# Nanobody variants against adenosylmethionine decarboxylase

The target was adenosylmethionine decarboxylase from Bacteroidota, possibly a single domain of it.

Target sequence: MNYTPGLHVLAEISTDATHLLADYAPLRQFYAERIGAYGLQAVGEVFHPFEGGGFTGVICLTESHLAVHTWPEFGLLTFDVYLSNFRRVNDGKARHLLEDTLSFFKATRYTSHEVRR

Starting nanobody, numbered sequentially along the chain: EVQLLESGGGLVQAGDSLRLSCAASGRTFDTRATGWFRQAPGKEREFVAAIYRLSGYSYYADSVKGRFTISRDNAKNTVYLQMNSLKPEDTAIYYCAASEGPDYDDYSEEEDYDYWGQGTQVTVSS

Co-folded model of the target and the binder:
């Protein structure tokens, strides 16, 4: 069996909806639903709010991870999802999660990059 | 509710290029992906390419990889299919389709799509 690289999708996302960058609770609930819908499994998570309004969130998945870091003062968040392709191909789910994240945050502009690892 | 209008089809020679357009109107912000399918005479309709509305990720059938490029211009609510190095076997009616569903892996199945255009004919002569 040869190792099959997973897909790591990274993005820098801008939004005018800065209230979504300040409170992690709606995002946490949104990702729980989407992760379940895609047949992924979360094994742990940390969401940490910062003094000043931003937050960091990391979700550990059985098939790797998803992370978001917000900066309300810049109208900006960074997003990354890494899904392994060990048992099955998950590339589509990684791309779905970027699409979902763009929609949730009402993105006005973004950049993204894919890495095989 | 979304309406789709394809344009840009025609008769070309093998090796030529052609660009198809799919103009969307209506509740376009509800769509997640736009795809192109094609149906050659006497054959089942088959997947060609799809693109996500926001991220721009795209997927291609193996038979067109490297020759066709799907792209979008969200300001115009329009998706394009650039077809290069056309072959006679690319002759078909090309259909644009749009999906609202978020739960599909790559939008490569007809059942993934909720709205369909009427189609535009592409004929590639040898």
């Amino acid at each position: 069996m040869n190792y099959t690289p997973g897909l790591h999708v990274l993005a820098e996302i801008s939004t005018d909806a800065t209230h979504l960058l300040a409170d992690y609770a709606p995002l946490r609930q949104f990702y729980a639903e989407r992760i379940g819908a895609y047949g992924l499994q979360a094994v742990g998570e940390v969401f940490h709010p910062f003094e000043g309004g931003g937050f960091t969130g990391v979700i550990c998945l059985t098939e790797s991870h998803l992370a978001v870091h917000t900066w309300p003062e810049f109208g900006l968040l960074t997003f990354d999802v890494y899904l392994s392709n060990f048992r099955r191909v998950n590339d589509g789910k990684a791309r779905h999660l970027l699409e979902d994240t763009l929609s949730f945050f009402k993105a006005t502009r973004y950049t993204s990059h894919e890495v095989r690892r | 509710e979304v309406q789709l209008l394809e344009s840009g089809g025609g008769l070309v020679q093998a090796g030529d290029s052609l660009r198809l357009s799919c103009a969307a109107s209506g509740r376009t912000f509800d769509t997640r992906a736009t795809g192109w399918f094609r149906q050659a005479p006497g054959k089942e309709r088959e997947f060609v390419a799809a693109i996500y509305r926001l991220s721009g990720y795209s997927y291609y059938a193996d038979s067109v990889k490297g020759r066709f490029t799907i792209s979008r211009d969200n300001a115009k609510n329009t998706v394009y299919l650039q077809m290069n190095s056309l072959k006679p076997e690319d002759t078909a009616i090309y259909y644009c389709a749009a999906s609202e569903g978020p739960d599909y892996d790559d939008y490569s199945e007809e059942e993934d799509y909720d709205y369909w255009g009427q189609g535009t004919q592409v004929t590639v002569s040898s």

All structures, and all gains or losses in binding, were predicted by computation and were not checked by experiment.

## 1. Ser55Met

The swap Ser55Met, in the nanobody's CDR2, decreased predicted affinity, and the starting design remained the running best. Ser55 had rested against target Leu98, with its backbone hydrogen bonded to target Glu99 and Tyr110 and its hydroxyl to Glu99. Methionine is longer and has no hydroxyl, which may have made it a poor fit in the otherwise unchanged loop. The variant could not be placed reliably on the target, so its own contacts were unknown.

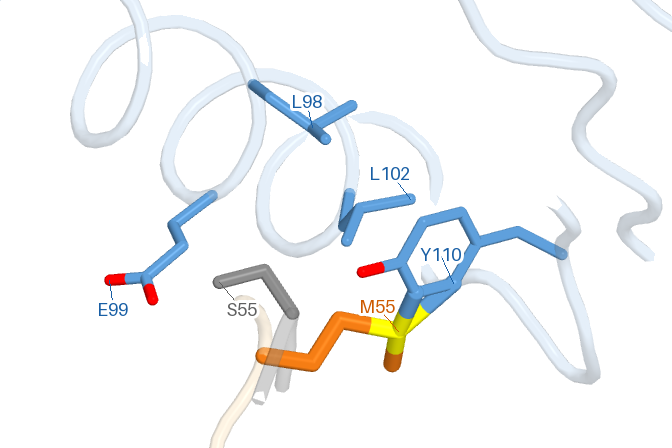
Ser55Met beside target Leu98, Glu99, Leu102 and Tyr110, with the old side chain in gray, the new one in orange and target residues in blue. Each close-up shows one of several predicted models, with close polar atoms joined by dashes; some don't hold up in repeat predictions, and the text doesn't count them.

## 2. Ser55Phe, Pro102Ser and Tyr107Ile

Combining Ser55Phe in CDR2 with Pro102Ser and Tyr107Ile in CDR3 was computed to be unfavorable, and none of the swaps was kept. In the running best, Pro102 only grazed target Arg34, Tyr38 and His96, while Tyr107 lay against His96. No dependable model of the new complex emerged. Losing the serine's bond to target Glu99, loosening CDR3 or removing a ring from the histidine could each have contributed.

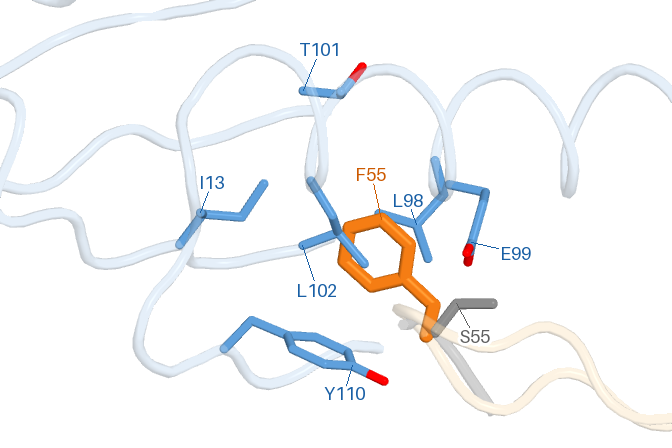
Ser55Phe, with the variant overlaid on the earlier design's pose, near target Leu98, Glu99, Leu102 and Tyr110.

## 3. Ser55Phe and Gly56Asn

The adjacent CDR2 swaps Ser55Phe and Gly56Asn were expected to hurt binding and were dropped. Gly56 had made only glancing contact with target Tyr110, but glycine allows backbone turns that most residues find difficult. Replacing it while putting a bulky ring in place of the serine may have strained the loop. The variant's position on the target was too uncertain to confirm this.

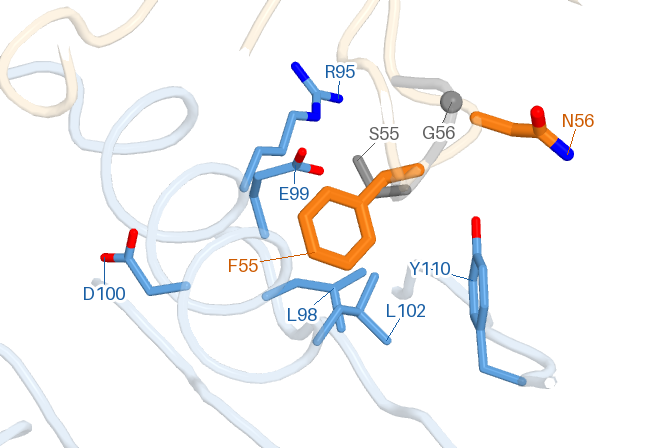
Ser55Phe and Gly56Asn superimposed on the earlier design's pose, with target Arg95, Leu98, Glu99, Leu102 and Tyr110.

## 4. Arg53Ala and Leu54Met

Predicted affinity fell with Arg53Ala and Leu54Met in CDR2, leaving the running best unchanged. Arg53 had only brushed target Glu99. Leu54 was more engaged, pressing against target Glu99, Leu102 and Ser103 while its backbone hydrogen bonded to Glu99 and Tyr110. The new contacts could not be established. Removing a positive charge near the glutamate and introducing a more flexible side chain at position 54 were both plausible costs.

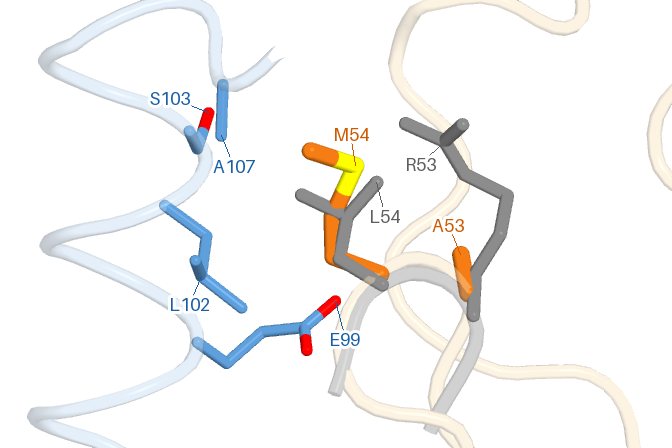
Leu54Met and Arg53Ala beside target Glu99, Leu102, Ser103 and Ala107.

## 5. Leu54Phe, Ser55Thr and Pro102Ile

A variant carrying Leu54Phe and Ser55Thr in CDR2 and Pro102Ile in CDR3 was computed to be unfavorable and was set aside. It enlarged both residues whose backbones held the loop to target Glu99 and Tyr110, and replaced a proline at the fringe of the interface. Those hydrogen bonds may have been disturbed, but with no trustworthy structure and three swaps at once, the cause stayed open.

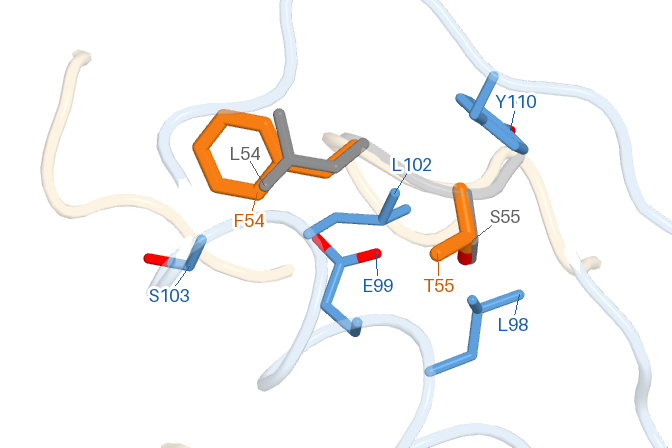
Ser55Thr and Leu54Phe laid over the earlier design's pose, among target Leu98, Glu99, Leu102, Ser103 and Tyr110.

## 6. Ser55Thr

On its own, Ser55Thr lowered predicted affinity, so the serine stayed. Threonine retains a hydroxyl that could in principle bond to target Glu99, so that group alone was evidently not enough. The branched side chain may have crowded target Leu98 or altered the loop's backbone, although the complex was not modelled well enough to tell.

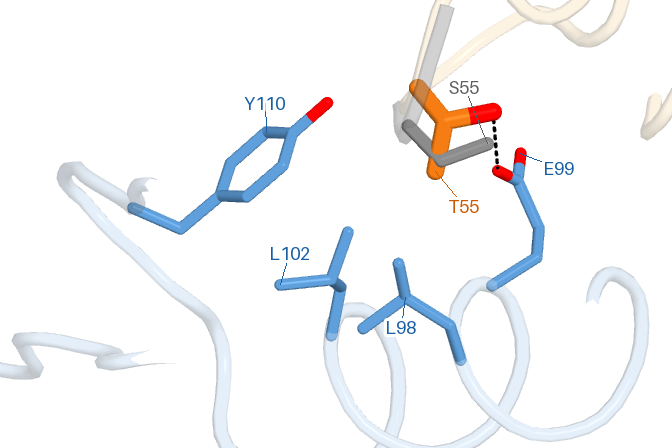
Ser55Thr next to target Leu98, Glu99, Leu102 and Tyr110.

## 7. Ser55Arg

Ser55Arg was expected to hurt binding, and the starting design was again retained. Arginine might seem a natural partner for target Glu99, but the serine had also sat against the nonpolar Leu98. A long, charged side chain was probably hard to accommodate there. The prediction gave no clear binding arrangement, and hence no evidence for a salt bridge.

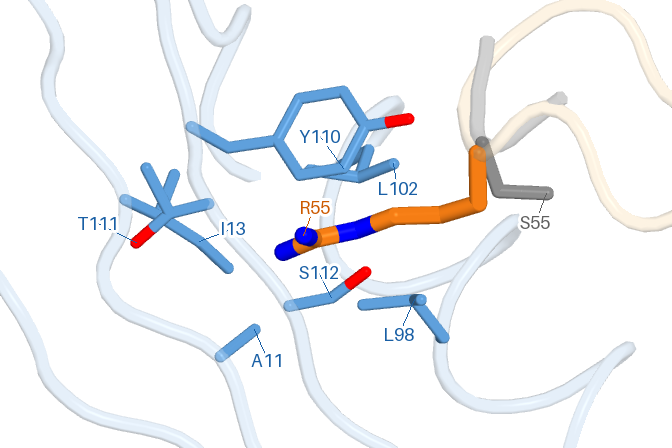
Ser55Arg overlaid on the earlier design's pose, near target Ile13, Leu98, Leu102, Tyr110 and Ser112.

## 8. Leu54Tyr, Ser55Met and Tyr57Ile

Together, the CDR2 swaps Leu54Tyr, Ser55Met and Tyr57Ile greatly increased predicted affinity, and this variant became the running best. Tyr54 kept the leucine's contacts with target Glu99, Leu102 and Ser103, extended its packing to Ala107 and Tyr110, and hydrogen bonded to the backbone of Ala107. Met55 gave up the serine's side-chain bond but lay along target Arg95, Leu98, Glu99 and Leu102. Both positions kept their backbone bonds to Glu99 and, in this model, lost those to Tyr110. Ile57 sat against target Arg95 and His96, whereas the tyrosine had touched Arg95, Leu98 and Glu114 and hydrogen bonded to the last.

The nanobody also shifted on the target. Its Asp30 gained a salt bridge to target Lys106, and its Tyr59 gained packing and a hydrogen bond with target His96. In exchange, nanobody Tyr52 left target Arg95, and His96 lost its bond to the backbone of nanobody Tyr104 and its contact with nanobody Tyr107.

Ser55Met had been computed to be unfavorable alone, so its effect apparently depended on its neighbors. The shift may have given it room against the target's leucines, but the gain could not be assigned to any one swap.

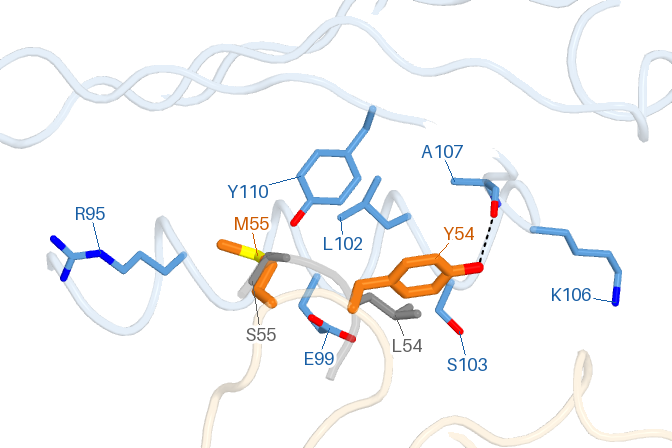
Leu54Tyr and Ser55Met with target Arg95, Glu99, Leu102, Ser103, Ala107 and Tyr110.

## 9. Arg32Leu and Arg53Tyr

Predicted affinity dropped steeply with Arg32Leu in CDR1 and Arg53Tyr in CDR2, so variant 8 remained the running best. Arg32 had formed a salt bridge with target Asp100 and had touched and hydrogen bonded to Ser103, despite lying near the like charge of target Arg34. Arg53 had bonded to target Glu99 through its backbone. Leucine cannot replace Arg32's polar interactions, and both swaps removed positive charge near acidic residues. That was a likely cost, though the variant gave no reliable complex to inspect.

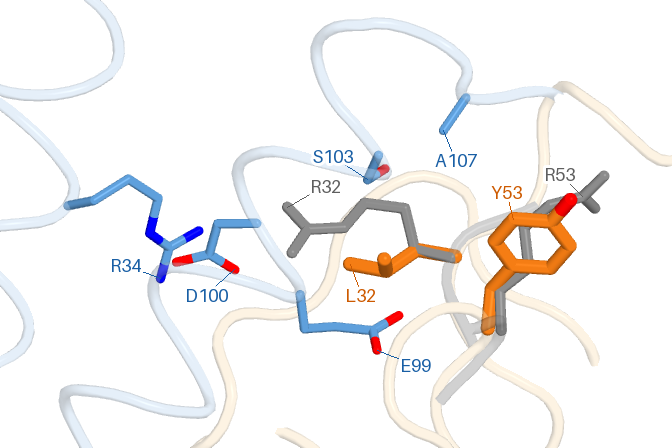
Arg32Leu and Arg53Tyr superimposed on the earlier design's pose, with target Arg34, Glu99, Asp100 and Ser103.

## 10. Tyr52Arg, Met55Tyr and Asp103Tyr

Tyr52Arg and Met55Tyr in CDR2, with Asp103Tyr in CDR3, were computed to be strongly unfavorable and were discarded. Tyr52 had leaned on target His96 and Glu99, Met55 had fitted against Leu98 and Leu102, and Asp103 had made a backbone hydrogen bond to target Arg34. How the variant sat was unresolved. A rigid ring may not have fitted where methionine could bend, or arginine may have replaced the packing of Tyr52 poorly.

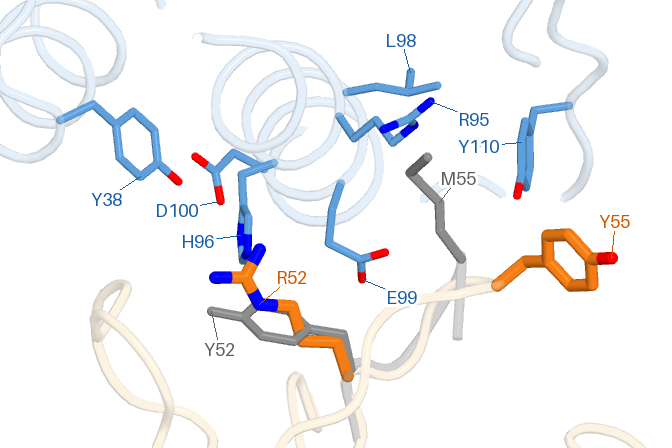
Met55Tyr and Tyr52Arg laid over the earlier design's pose, near target Arg95, His96, Leu98, Glu99 and Tyr110.

## 11. Asp103Trp

The single CDR3 swap Asp103Trp increased predicted affinity and was carried into the running best. The aspartate had formed a salt bridge with target Arg34 in the starting design, but by variant 8 it offered only a backbone hydrogen bond. Tryptophan traded that bond for packing against target Phe30, Arg34, Asp100 and Ser103. Its broad ring probably suited the phenylalanine and the arginine's aliphatic stem, and removing a negative charge near Asp100 may also have helped.

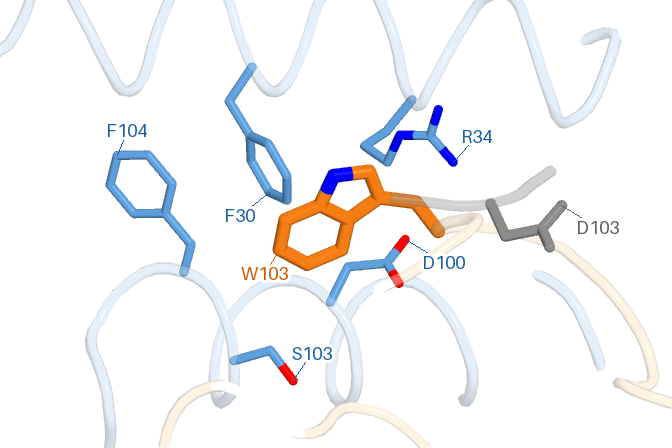
Asp103Trp among target Phe30, Arg34, Asp100, Ser103 and Phe104.

## 12. Asp106Asn and Asp112Tyr

Asp106Asn and Asp112Tyr, both in CDR3, were expected to help binding, and the pair joined the running best. Neither position touched the target consistently before or after. Elsewhere, nanobody Phe29 lost contact with target Lys106, and nanobody Trp103 with target Ser103, so the contacts did not explain the gain. Shedding two negative charges might have changed the loop's preferred shape or its longer-range electrostatics.

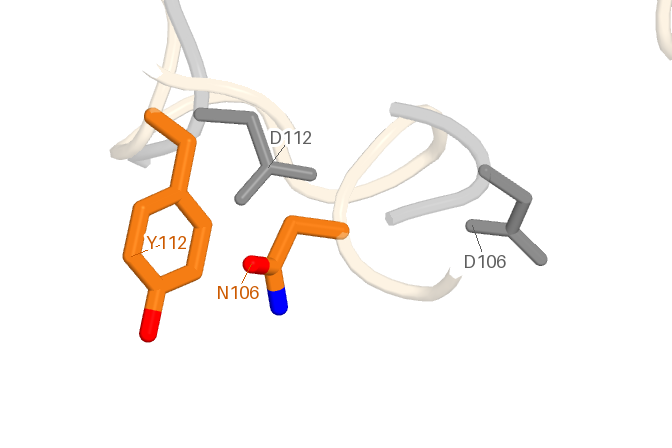
Asp106Asn and Asp112Tyr, with the old binder overlaid on the new pose and no target residue near enough to draw.

## 13. Ser58Thr, Pro102Ile and Ser108Gly

Predicted affinity was essentially unchanged by Ser58Thr in CDR2 with Pro102Ile and Ser108Gly in CDR3, and variant 12 stayed the running best. None of these residues, old or new, made lasting contact with the target, which was consistent with a neutral result.

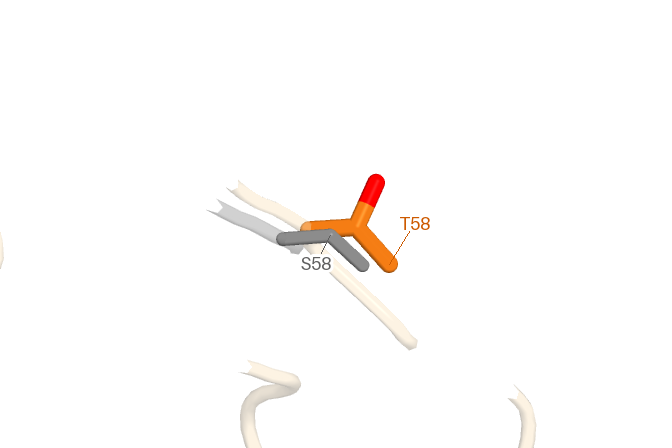
Ser58Thr, with no target residue close enough to be shown.

## 14. Pro102Ile and Ser108Gly

Without the swap at position 58, Pro102Ile and Ser108Gly were computed to be about neutral and were not kept. Both positions again lacked steady contact with the target. Comparison with variant 13 suggested that Ser58Thr had been masking neither a benefit nor a penalty.

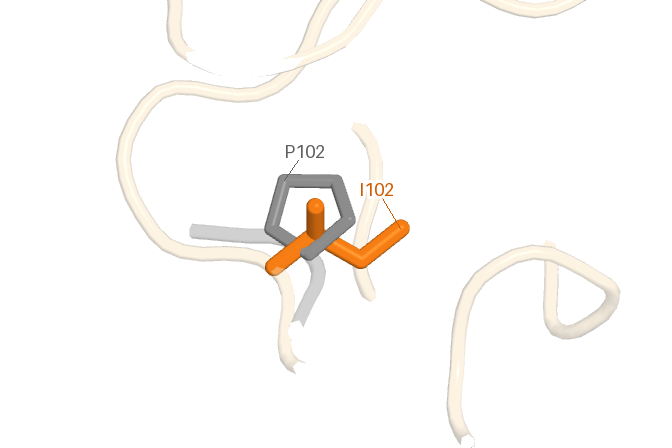
Pro102Ile, with no target residue within drawing range.

## 15. Met55Glu

Met55Glu in CDR2 caused a large decrease in predicted affinity, and the methionine was retained. It had lain against target Arg95, Leu98, Glu99 and Leu102, with its backbone bonded to Glu99. Glutamate in the same place would put a charge against two leucines and beside another carboxylate. That probably outweighed any attraction to Arg95, although the variant could not be positioned with confidence.

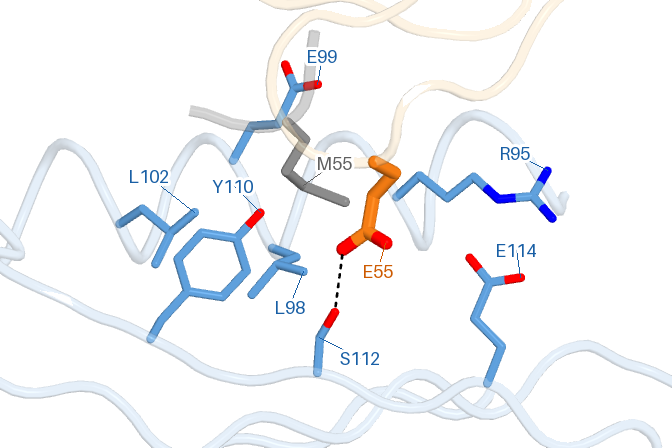
Met55Glu beside target Arg95, Leu98, Glu99, Leu102 and Tyr110.

## The final design and what the target favored

The best design overall was variant 12, carrying Leu54Tyr, Ser55Met, Tyr57Ile, Asp103Trp, Asp106Asn and Asp112Tyr. Its predicted affinity was far above that of the starting nanobody, and its interface was modelled with moderate confidence.

Final sequence: EVQLLESGGGLVQAGDSLRLSCAASGRTFDTRATGWFRQAPGKEREFVAAIYRYMGISYYADSVKGRFTISRDNAKNTVYLQMNSLKPEDTAIYYCAASEGPWYDNYSEEEYYDYWGQGTQVTVSS

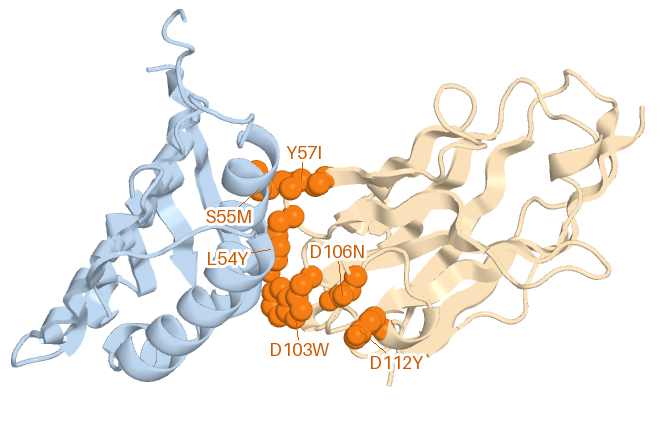
The whole final complex, with the target in pale blue, the binder in pale orange and side chains that differ from the start as orange spheres.

The predictions favored a CDR2 laid along the target helix from Arg95 to Ser103, with the backbone of nanobody residues 53 to 55 hydrogen bonded to target Glu99. The preferred side chains came as a set: a tyrosine at 54 reaching target Ala107 and Tyr110, a flexible, nonpolar methionine at 55 against Leu98 and Leu102, and an isoleucine at 57 against Arg95 and His96. In CDR3, they favored a large aromatic tryptophan at 103 against target Phe30, Arg34 and Asp100, the only gain traced to a single swap. Nanobody Tyr52, Tyr59 and Tyr104 gathered around target His96, while nanobody Asp30 paired with target Lys106. Replacing the aspartates at nanobody positions 106 and 112 together was also favored, for no evident structural reason.

The predictions argued against a negative charge at nanobody position 55, and against changing that position alone in the starting loop, where methionine, threonine and arginine all fared worse than serine. They also disfavored removing Arg32 and Arg53 together, and the combination of Tyr52Arg, Met55Tyr and Asp103Tyr. Swaps in CDR2 were best judged alongside their neighbors, since one that was computed to hurt alone belonged to the most favorable combination.